A phenylalanine on a helix of the target stands out in this binding site, an aromatic ring surrounded by charged side chains and followed by a polar loop. The target is a DUF1508 domain-containing protein from Solimonas, possibly just one domain of it, and the binder is an antibody Fv. All structures and binding effects described here are computed, and none has been measured.

Target sequence: MAKANYFIRVIHKGREKDYFDFWRRNSTTNAAGEQLNADLVGFEVTQSGNDADDAIASVRRKHAGLQIDTQSVRVDEAA

Starting binder: VH: QITLKESGPTLVKPTQTLTLTCTFSGFSLDTEGTDVSWIRQPPGKALEWLALIFWNDDKSNNPSLKSRLTVTKDTSKNQVVLTMTNMDPVDTATYYCARSFGSIPLSYWGQGTLVTVSS VL: DIQMTQSPSSLSTSVGDRVTITCRASQGVLFAVAWYQQKPGKAPKLLIYEASNLLSGVASRFSGSGSGTDFTFTISSLQPEDVATYFCQQEWNKHWTFGQGTKLEIK

Predicted complex (target, then binder):
């Protein structure tokens, strides 16, 4: 089985509630009145792996201490 | 006063398509932060979430049933409609619609409607 | 998908006793767990959301705690009206899943 690239979202430290509200509840603002957007709450990485779980494990090692949105994972079809 | 009520057939034959309508009052599905879900419960068994639709028309379906489910809304009629294809006797359950708002999930539920799938 | 495993499946105890029900997620869900009460023939009623937030109007004897994968629901002093089935639910992804339920009875 050939390796593939995966897109995986990582949650910014301290932004877990904002991430949840933005991506799971479709919220546009938080309790403090900040406008939410994808870059405020987290970031997306491209990670090579044998499968999605392998790619997730690599991202966990590279971003120790941050939460990974394992439900965000999608394969890069462009190769 | 927020209320929801499920309506549709109570008996469906195997392979037929089920269409259920959730009619609600006391809120608008156009209000930011609002979503309506469909949940079912086979007699004596656990709850199973089926689908949801948000105020901004974003949708999500239970992946184990994904190709069978369609959820739509008509905010002018205060309705959400669930369509479920290829019904089977294992789909016999009470079907609920329920409303979530902001951070608070399924806080208002309809009374449910029992749908029996039998020859 | 994220599986939610409740324990115990049933429980029989006395009025005034402390009741504890647990729920384990198959992967981390942070704080995103809700708890529901369902009486026979009725729709479920939301009690707790985001692991520990008590819904307005719900009795203070109900509480929740936990994060990550392990969650606990507690009734501090069981009352007769608390006889019901209780469900946990993860809210972390848009593919919500419920635990199998815990049937609570009074001896």
């Amino acid at each position: 089985m050939a390796k593939a690239n995966y897109f995986i979202r990582v949650i910014h430290k301290g932004r877990e509630k904002d991430y949840f509200d933005f991506w799971r509840r479709n919220s546009t603002t938080n309790a403090a009145g900040e406008q939410l957007n994808a870059d405020l709450v987290g970031f997306e990485v491209t990670q090579s792996g044998n499968d999605a779980d392998d790619a997730i494990a690599s991202v966990r090692r590279k971003h120790a201490g941050l939460q990974i949105d394992t439900q965000s994972v999608r394969v890069d079809e462009a190769a | 006063q927020i209320t929801l009520k499920e309506s549709g057939p109570t008996l469906v034959k195997p392979t037929q398509t089920l269409t259920l309508t959730c009619t609600f009052s006391g809120f608008s599905l156009d209000t930011e932060g609002t979503d309506v879900s469909w949940i079912r419960q086979p007699p004596g068994k656990a709850l199973e979430w089926l689908a949801l639709i948000f105020w901004n028309d974003d949708k999500s379906n239970n992946p184990s049933l994904k190709s069978r489910l369609t959820v739509t809304k008509d905010t002018s009629k205060n309705q959400v409609v669930l369509t479920m294809t290829n019904m089977d006797p294992v789909d016999t359950a009470t079907y609920y619609c329920a409303r979530s708002f902001g951070s608070i999930p399924l806080s208002y539920w309809g009374q449910g409607t029992l749908v029996t799938v039998s020859s | 998908d994220i599986q939610m495993t409740q324990s115990p499946s049933s429980l029989s105890t006395s009025v005034g006793d402390r009741v504890t029900i647990t729920c384990r997620a198959s992967q981390g869900v942070l704080f995103a767990v809700a708890w529901y009460q369902q009486k026979p023939g009725k729709a479920p009623k939301l009690l707790i959301y985001e692991a520990s937030n008590l819904l307005s109007g719900v009795a203070s004897r109900f509480s929740g705690s936990g994060s990550g994968t392990d969650f606990t629901f507690t009734i501090s002093s069981l009352q007769p009206e608390d006889v019901a089935t209780y469900f946990c639910q993860q809210e972390w992804n848009k593919h919500w899943t419920f635990g199998q339920g815990t049937k609570l009875e009074i001896k």

The prefixes H: and L: mark the binder's heavy and light chains, and residues without a prefix belong to the target. Numbering runs sequentially along each chain and follows no antibody scheme.

At the start, the light chain gathers around that phenylalanine, Phe20, and reaches across to Gln67 and Gln71. The heavy chain mainly meets Arg25 and the loop residues Asn26 and Thr28. Each variant is made from, and compared with, the parent sequence, meaning the best design so far.

The edit L:A32M, in CDR-L1, is predicted to bind more weakly. The parent's alanine rests its methyl group against Phe20, whereas the methionine variant cannot be placed reliably on the target. A longer side chain may simply lack room beside the ring.

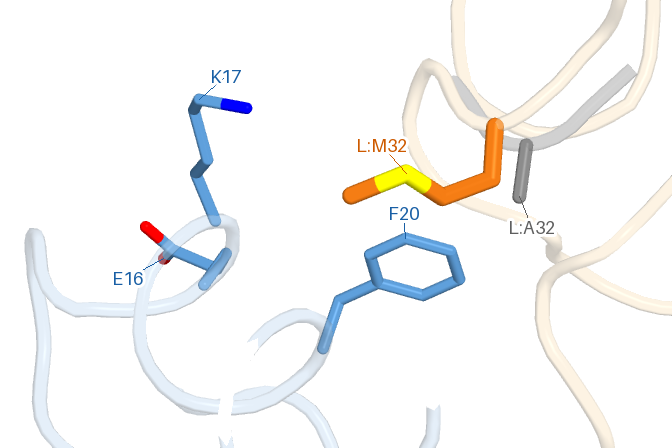
L:A32M is shown with the old side chain in gray, the new one in orange, and target residues Glu16, Lys17 and Phe20 in blue. In every panel, a dashed line is a polar contact in that particular model; some don't hold up in repeat predictions, and the text doesn't count them.

L:A32F ranks worse too. Two aromatic rings can pack well together, but they need space to do so, and replacing the small contact with Phe20 again leaves the binding arrangement uncertain. Crowding would account for both results, and the alanine stays.

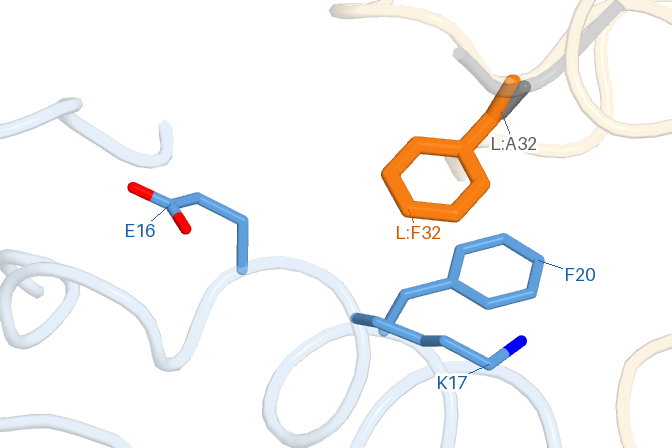
L:A32F appears beside target residues Glu16, Lys17 and Phe20.

A variant combining H:D58N and L:F31Y is predicted to bind far worse. In the parent sequence, H:Asp58 of CDR-H2 hydrogen-bonds to Asn26, and L:Phe31 of CDR-L1 lies against Glu16, Lys17 and Phe20. One edit removes a charge, and the other adds a hydroxyl to a packed ring. No dependable complex emerges, and either edit or both could be responsible.

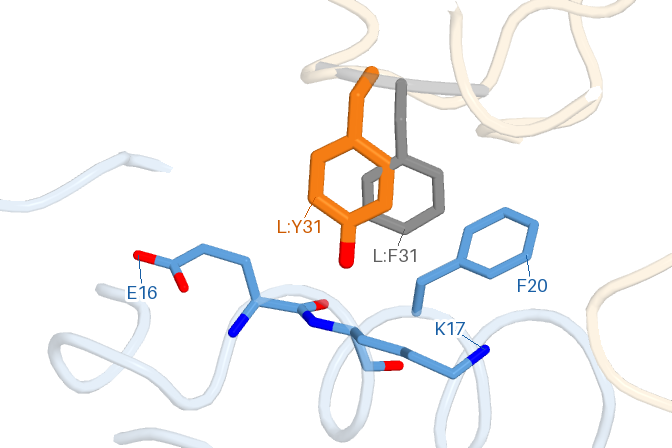
The close-up shows L:F31Y with Glu16, Lys17 and Phe20 of the target.

Together, H:F54L and L:Q27I are expected to hurt badly. H:Phe54 in CDR-H2 offers a flat face to Arg25 and Asn26, which a branched leucine may match poorly. L:Gln27 in CDR-L1 makes a hydrogen bond to Gln71 that an isoleucine side chain cannot form. The variant's own contacts are uncertain, and the two effects cannot be separated.

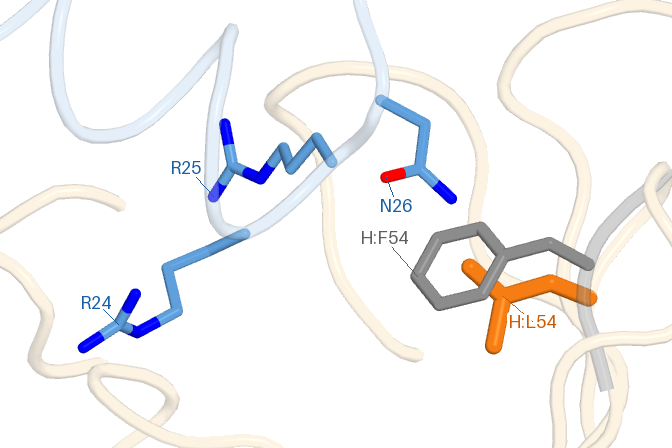
H:F54L is drawn with target residues Arg24, Arg25 and Asn26.

With L:N93T, in CDR-L3, the binder is predicted to bind more tightly. Asparagine both touches Gln71 and hydrogen-bonds to it, while threonine keeps only the packing. The hydrogen bond from H:Asn56 to Asn26 also disappears, so the contacts do not explain the gain. Threonine's compact, branched shape may suit this loop better. The edit enters the parent sequence.

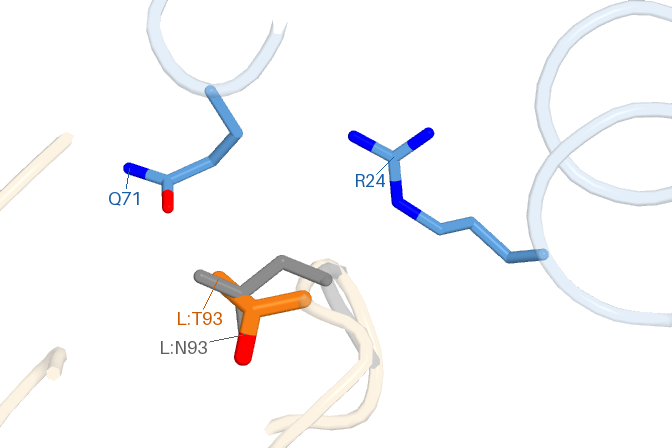
Target residues Arg24 and Gln71 accompany L:N93T.

Next door in CDR-L3, L:W92E ranks far worse. The tryptophan spreads over Tyr19, Phe20 and Asp69, while its backbone hydrogen-bonds to Arg24. The glutamate variant finds no convincing fit, plausibly because it gives up a broad ring surface and brings negative charge toward aromatic residues and an aspartate.

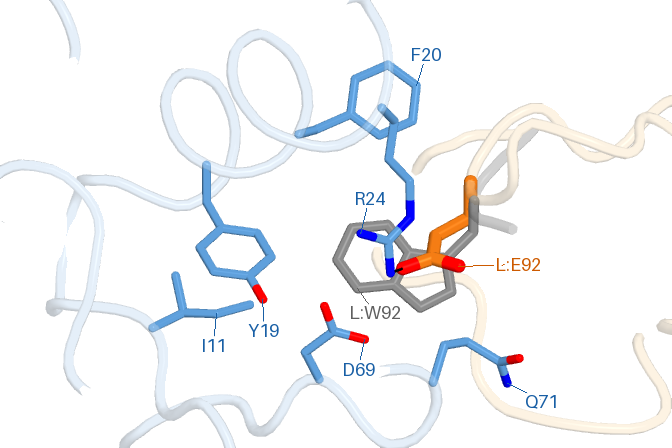
L:W92E is shown among target residues including Ile11, Tyr19, Phe20 and Asp69.

L:W92Y is predicted to bind much more weakly. Tyrosine is aromatic, but it has a single ring with which to replace tryptophan's contacts with Tyr19, Phe20 and Asp69, and the variant's placement is unresolved. Aromatic character alone seems insufficient here.

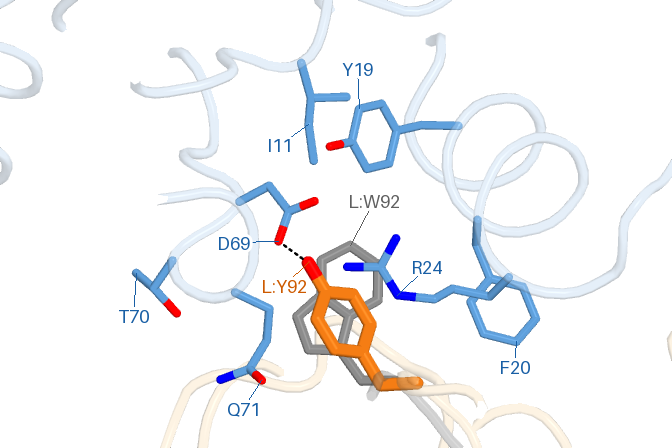
The view of L:W92Y includes Tyr19, Phe20, Arg24 and Asp69 of the target.

In CDR-L2, L:E50Y is expected to hurt. The glutamate forms a salt bridge with Lys17, although it also sits near the negative charge of Asp21. Tyrosine instead leans on Lys17 and hydrogen-bonds to Asp21. Elsewhere, H:Asp35 gains a salt bridge with Arg25, H:Trp55 and H:Asn56 gain hydrogen bonds to Asn26, and H:Ser103 loses its bonds to Lys17 and Arg25. The lost interactions, perhaps especially the charge pairing with Lys17, appear to outweigh the new ones, and glutamate is retained.

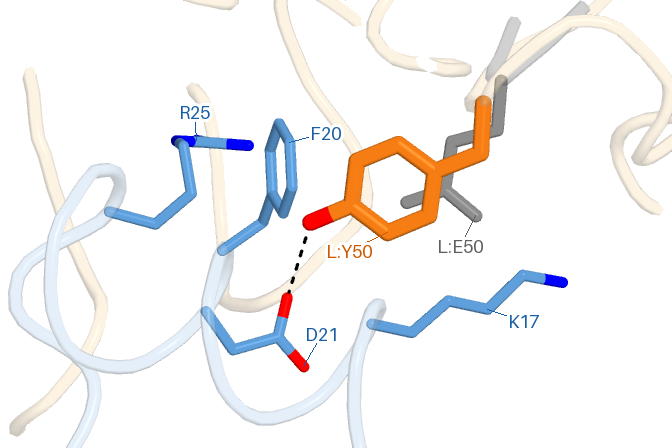
L:E50Y appears with target residues Lys17, Phe20, Asp21 and Arg25.

The pair H:N56D and L:S52T ranks better. H:Asn56 in CDR-H2 only grazes Asn26, whereas aspartate, a strong acceptor, forms a hydrogen bond with it. At L:52 in CDR-L2, neither serine nor threonine keeps in contact with the target. H:Asp35 also gains a salt bridge with Arg25 and L:Leu30 meets Glu16, while the H:Ser103 backbone lets go of Arg25. The bond to Asn26 is a plausible cause, but neither edit is tested alone. Both are carried forward.

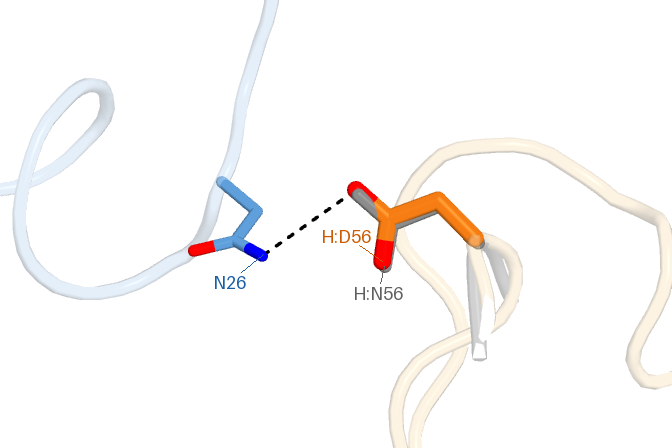
H:N56D is drawn next to the target's Asn26.

Combining H:S103N with L:T93V gives much weaker predicted binding. H:Ser103 in CDR-H3 hydrogen-bonds to Lys17 and Asp21, and L:Thr93 sits against Gln71. Asparagine lengthens the first side chain, and valine swaps the second's hydroxyl for a methyl group. Without a trustworthy structure or separate variants, the loss cannot be assigned to either.

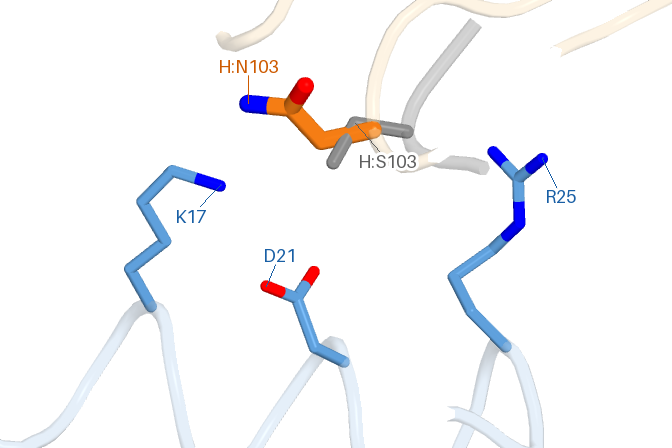
The close-up shows H:S103N with target residues Lys17, Asp21 and Arg25.

L:W92E, made on the current parent sequence, again ranks far worse. Here the tryptophan touches Ile11 as well as Tyr19, Phe20 and Asp69, and glutamate once more leaves the complex poorly defined. The edits at H:56 and L:52 evidently do not make this packing dispensable.

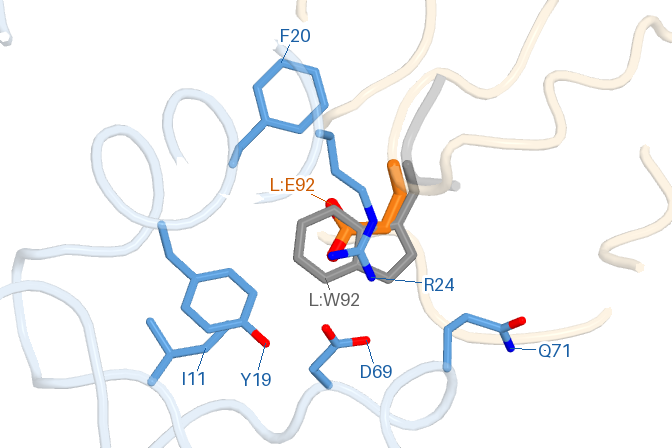
The L:W92E variant is laid onto the earlier design's pose, near target residues Ile11, Tyr19, Phe20 and Asp69.

A variant carrying H:E32S and L:A32I is predicted to bind far worse. H:Glu32 in CDR-H1 hydrogen-bonds to both the side chain and the backbone of Thr28, which serine may be too short to reach. Isoleucine adds bulk where L:Ala32 meets Phe20. No reliable arrangement results. This fits the other enlargements at L:32, although each edit's share is unknown.

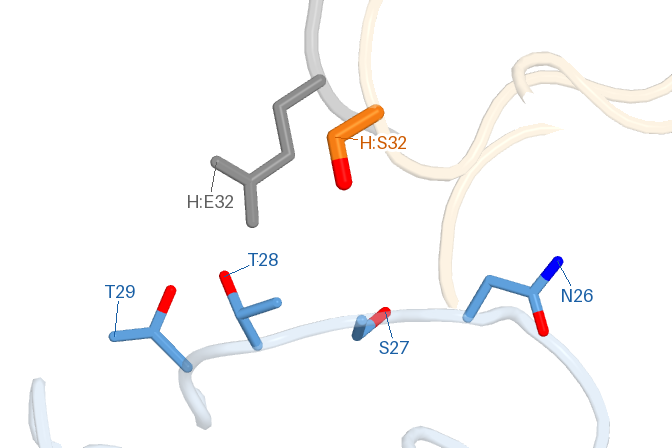
H:E32S is shown beside the target's Asn26, Ser27, Thr28 and Thr29.

L:W92F is expected to hurt greatly. Phenylalanine preserves the backbone hydrogen bond to Arg24 and lies against Asp69 and Gln71, but it loses tryptophan's contacts with Ile11, Tyr19 and Phe20. Arg25 meanwhile trades its salt bridge with H:Asp35 for a bond to the H:Ser103 backbone. The smaller ring seems unable to span the hydrophobic patch, so tryptophan stays.

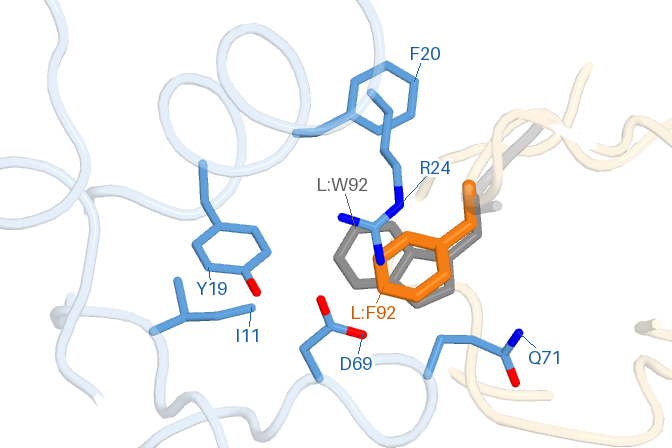
L:W92F appears with target residues Ile11, Tyr19, Phe20, Arg24, Asp69 and Gln71.

The charge reversal H:D35R, in CDR-H1, is predicted to bind far more tightly. Aspartate forms a salt bridge with Arg25, while the new arginine packs against that residue despite their shared positive charge. H:Trp55 now touches Arg25 too, and H:Ser103 bonds to it through both side chain and backbone, as a backbone bond from H:Gly102 is lost.

The flat ends of arginines can stack, particularly when nearby acids offset their charge, and here L:Glu50 and L:Glu91 both pair with Arg25. A closer fit around Arg25 may therefore outweigh the repulsion. This variant becomes the parent sequence.

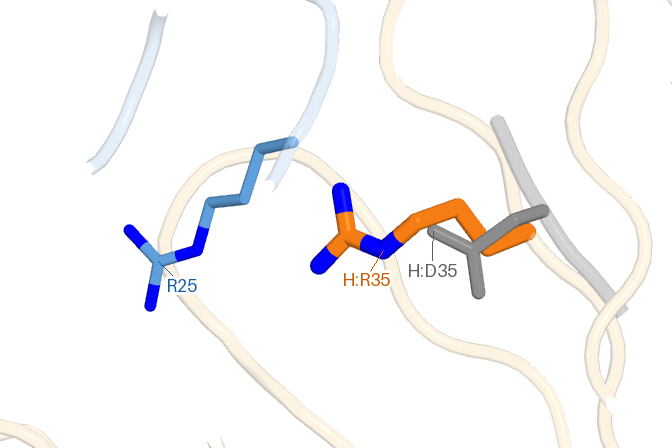
H:D35R is drawn with the target's Arg25.

L:W92L ranks far worse than this parent. Leucine holds on to Phe20 and keeps the backbone bond to Arg24, but no longer reaches Ile11, Tyr19 or Asp69. The bond from L:Gln27 to Thr70 also goes, as does the packing of L:Leu30 against Glu16 and of L:Glu50 against Lys17. As with the other replacements, the likely deficit is the breadth of tryptophan's fused rings.

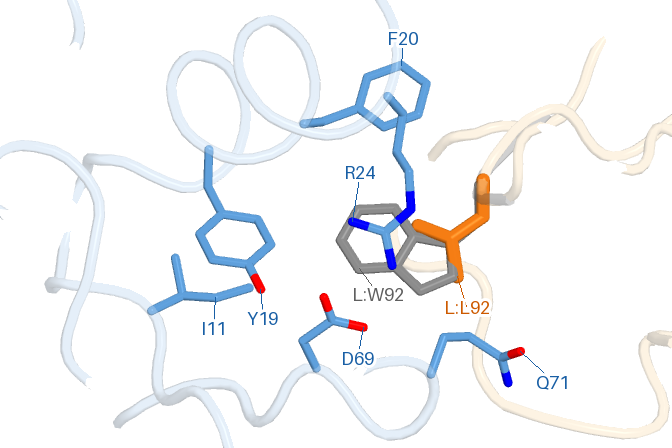
The view of L:W92L includes target residues Ile11, Tyr19, Phe20 and Asp69.

L:E50D is predicted to bind more weakly. The glutamate lies along Lys17 and forms salt bridges with both Lys17 and Arg25. Aspartate, one carbon shorter, retains only the bridge to Arg25. Taken with the tyrosine variant, this suggests that the position needs both a negative charge and the length to bring it to Lys17.

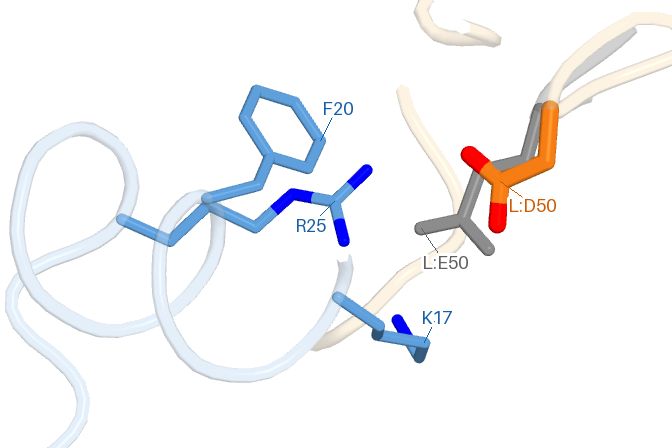
Target residues Lys17, Phe20 and Arg25 are shown with L:E50D.

With L:T93D, the design ranks worse. Aspartate keeps threonine's packing against Gln71 and adds a hydrogen bond to it, so the contacts offer no clear reason for the decline. Asparagine makes such a bond too and also ranks below threonine, which suggests that shape matters more here than bonding to Gln71.

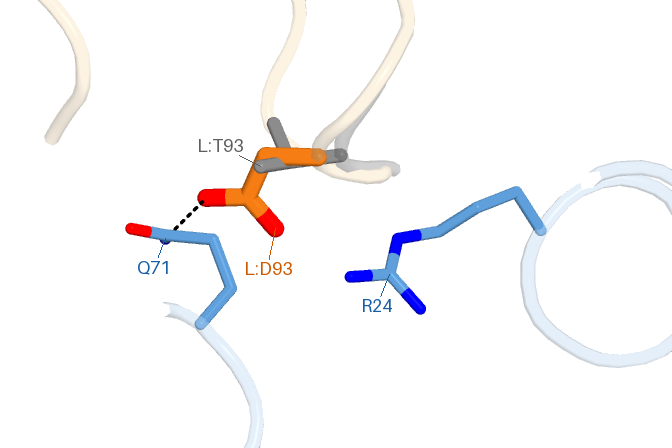
L:T93D appears beside Arg24 and Gln71 of the target.

The best design overall carries H:D35R, H:N56D, L:S52T and L:N93T. It ranks far better than the start, and its interface is predicted with confidence.

Final binder: VH: QITLKESGPTLVKPTQTLTLTCTFSGFSLDTEGTRVSWIRQPPGKALEWLALIFWDDDKSNNPSLKSRLTVTKDTSKNQVVLTMTNMDPVDTATYYCARSFGSIPLSYWGQGTLVTVSS VL: DIQMTQSPSSLSTSVGDRVTITCRASQGVLFAVAWYQQKPGKAPKLLIYEATNLLSGVASRFSGSGSGTDFTFTISSLQPEDVATYFCQQEWTKHWTFGQGTKLEIK

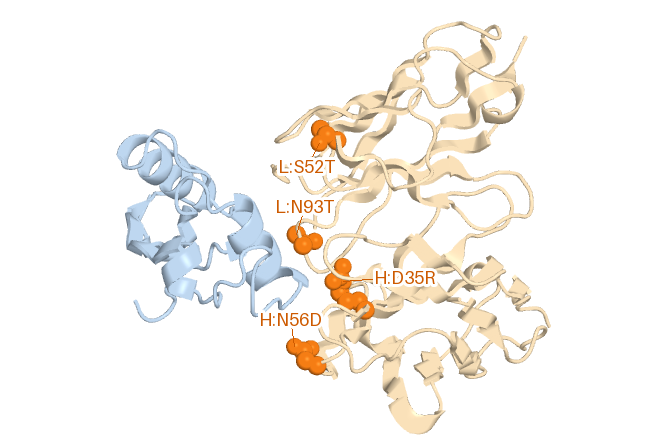
The whole final complex has the target in pale blue, the binder in pale orange, and side chains that differ from the start as orange spheres.

Against this target, the predictions favor a binder that covers the patch of Ile11, Tyr19 and Phe20 with tryptophan at L:92. Smaller aromatics, leucine and glutamate all fall far short. Beside Phe20 they favor a small alanine at L:32, where added bulk is best avoided. They also favor a full-length glutamate at L:50 to reach Lys17 and Arg25, and threonine over asparagine or aspartate at L:93, against Gln71.

On the heavy chain, the favored design surrounds Arg25 with arginine at H:35, the rings of H:Phe54 and H:Trp55, and the small polar H:Ser103. It meets the target's loop with hydrogen-bond acceptors: H:Asp56 and H:Asp58 for Asn26, and H:Glu32 for Thr28. Of these positions only H:35 is tested alone, so the others are less certain preferences, as are L:Gln27 and L:Phe31. Overall, the predictions favor side chains of fitting size and reach, and they caution against choosing a residue merely because it adds a hydrogen bond or an opposite charge.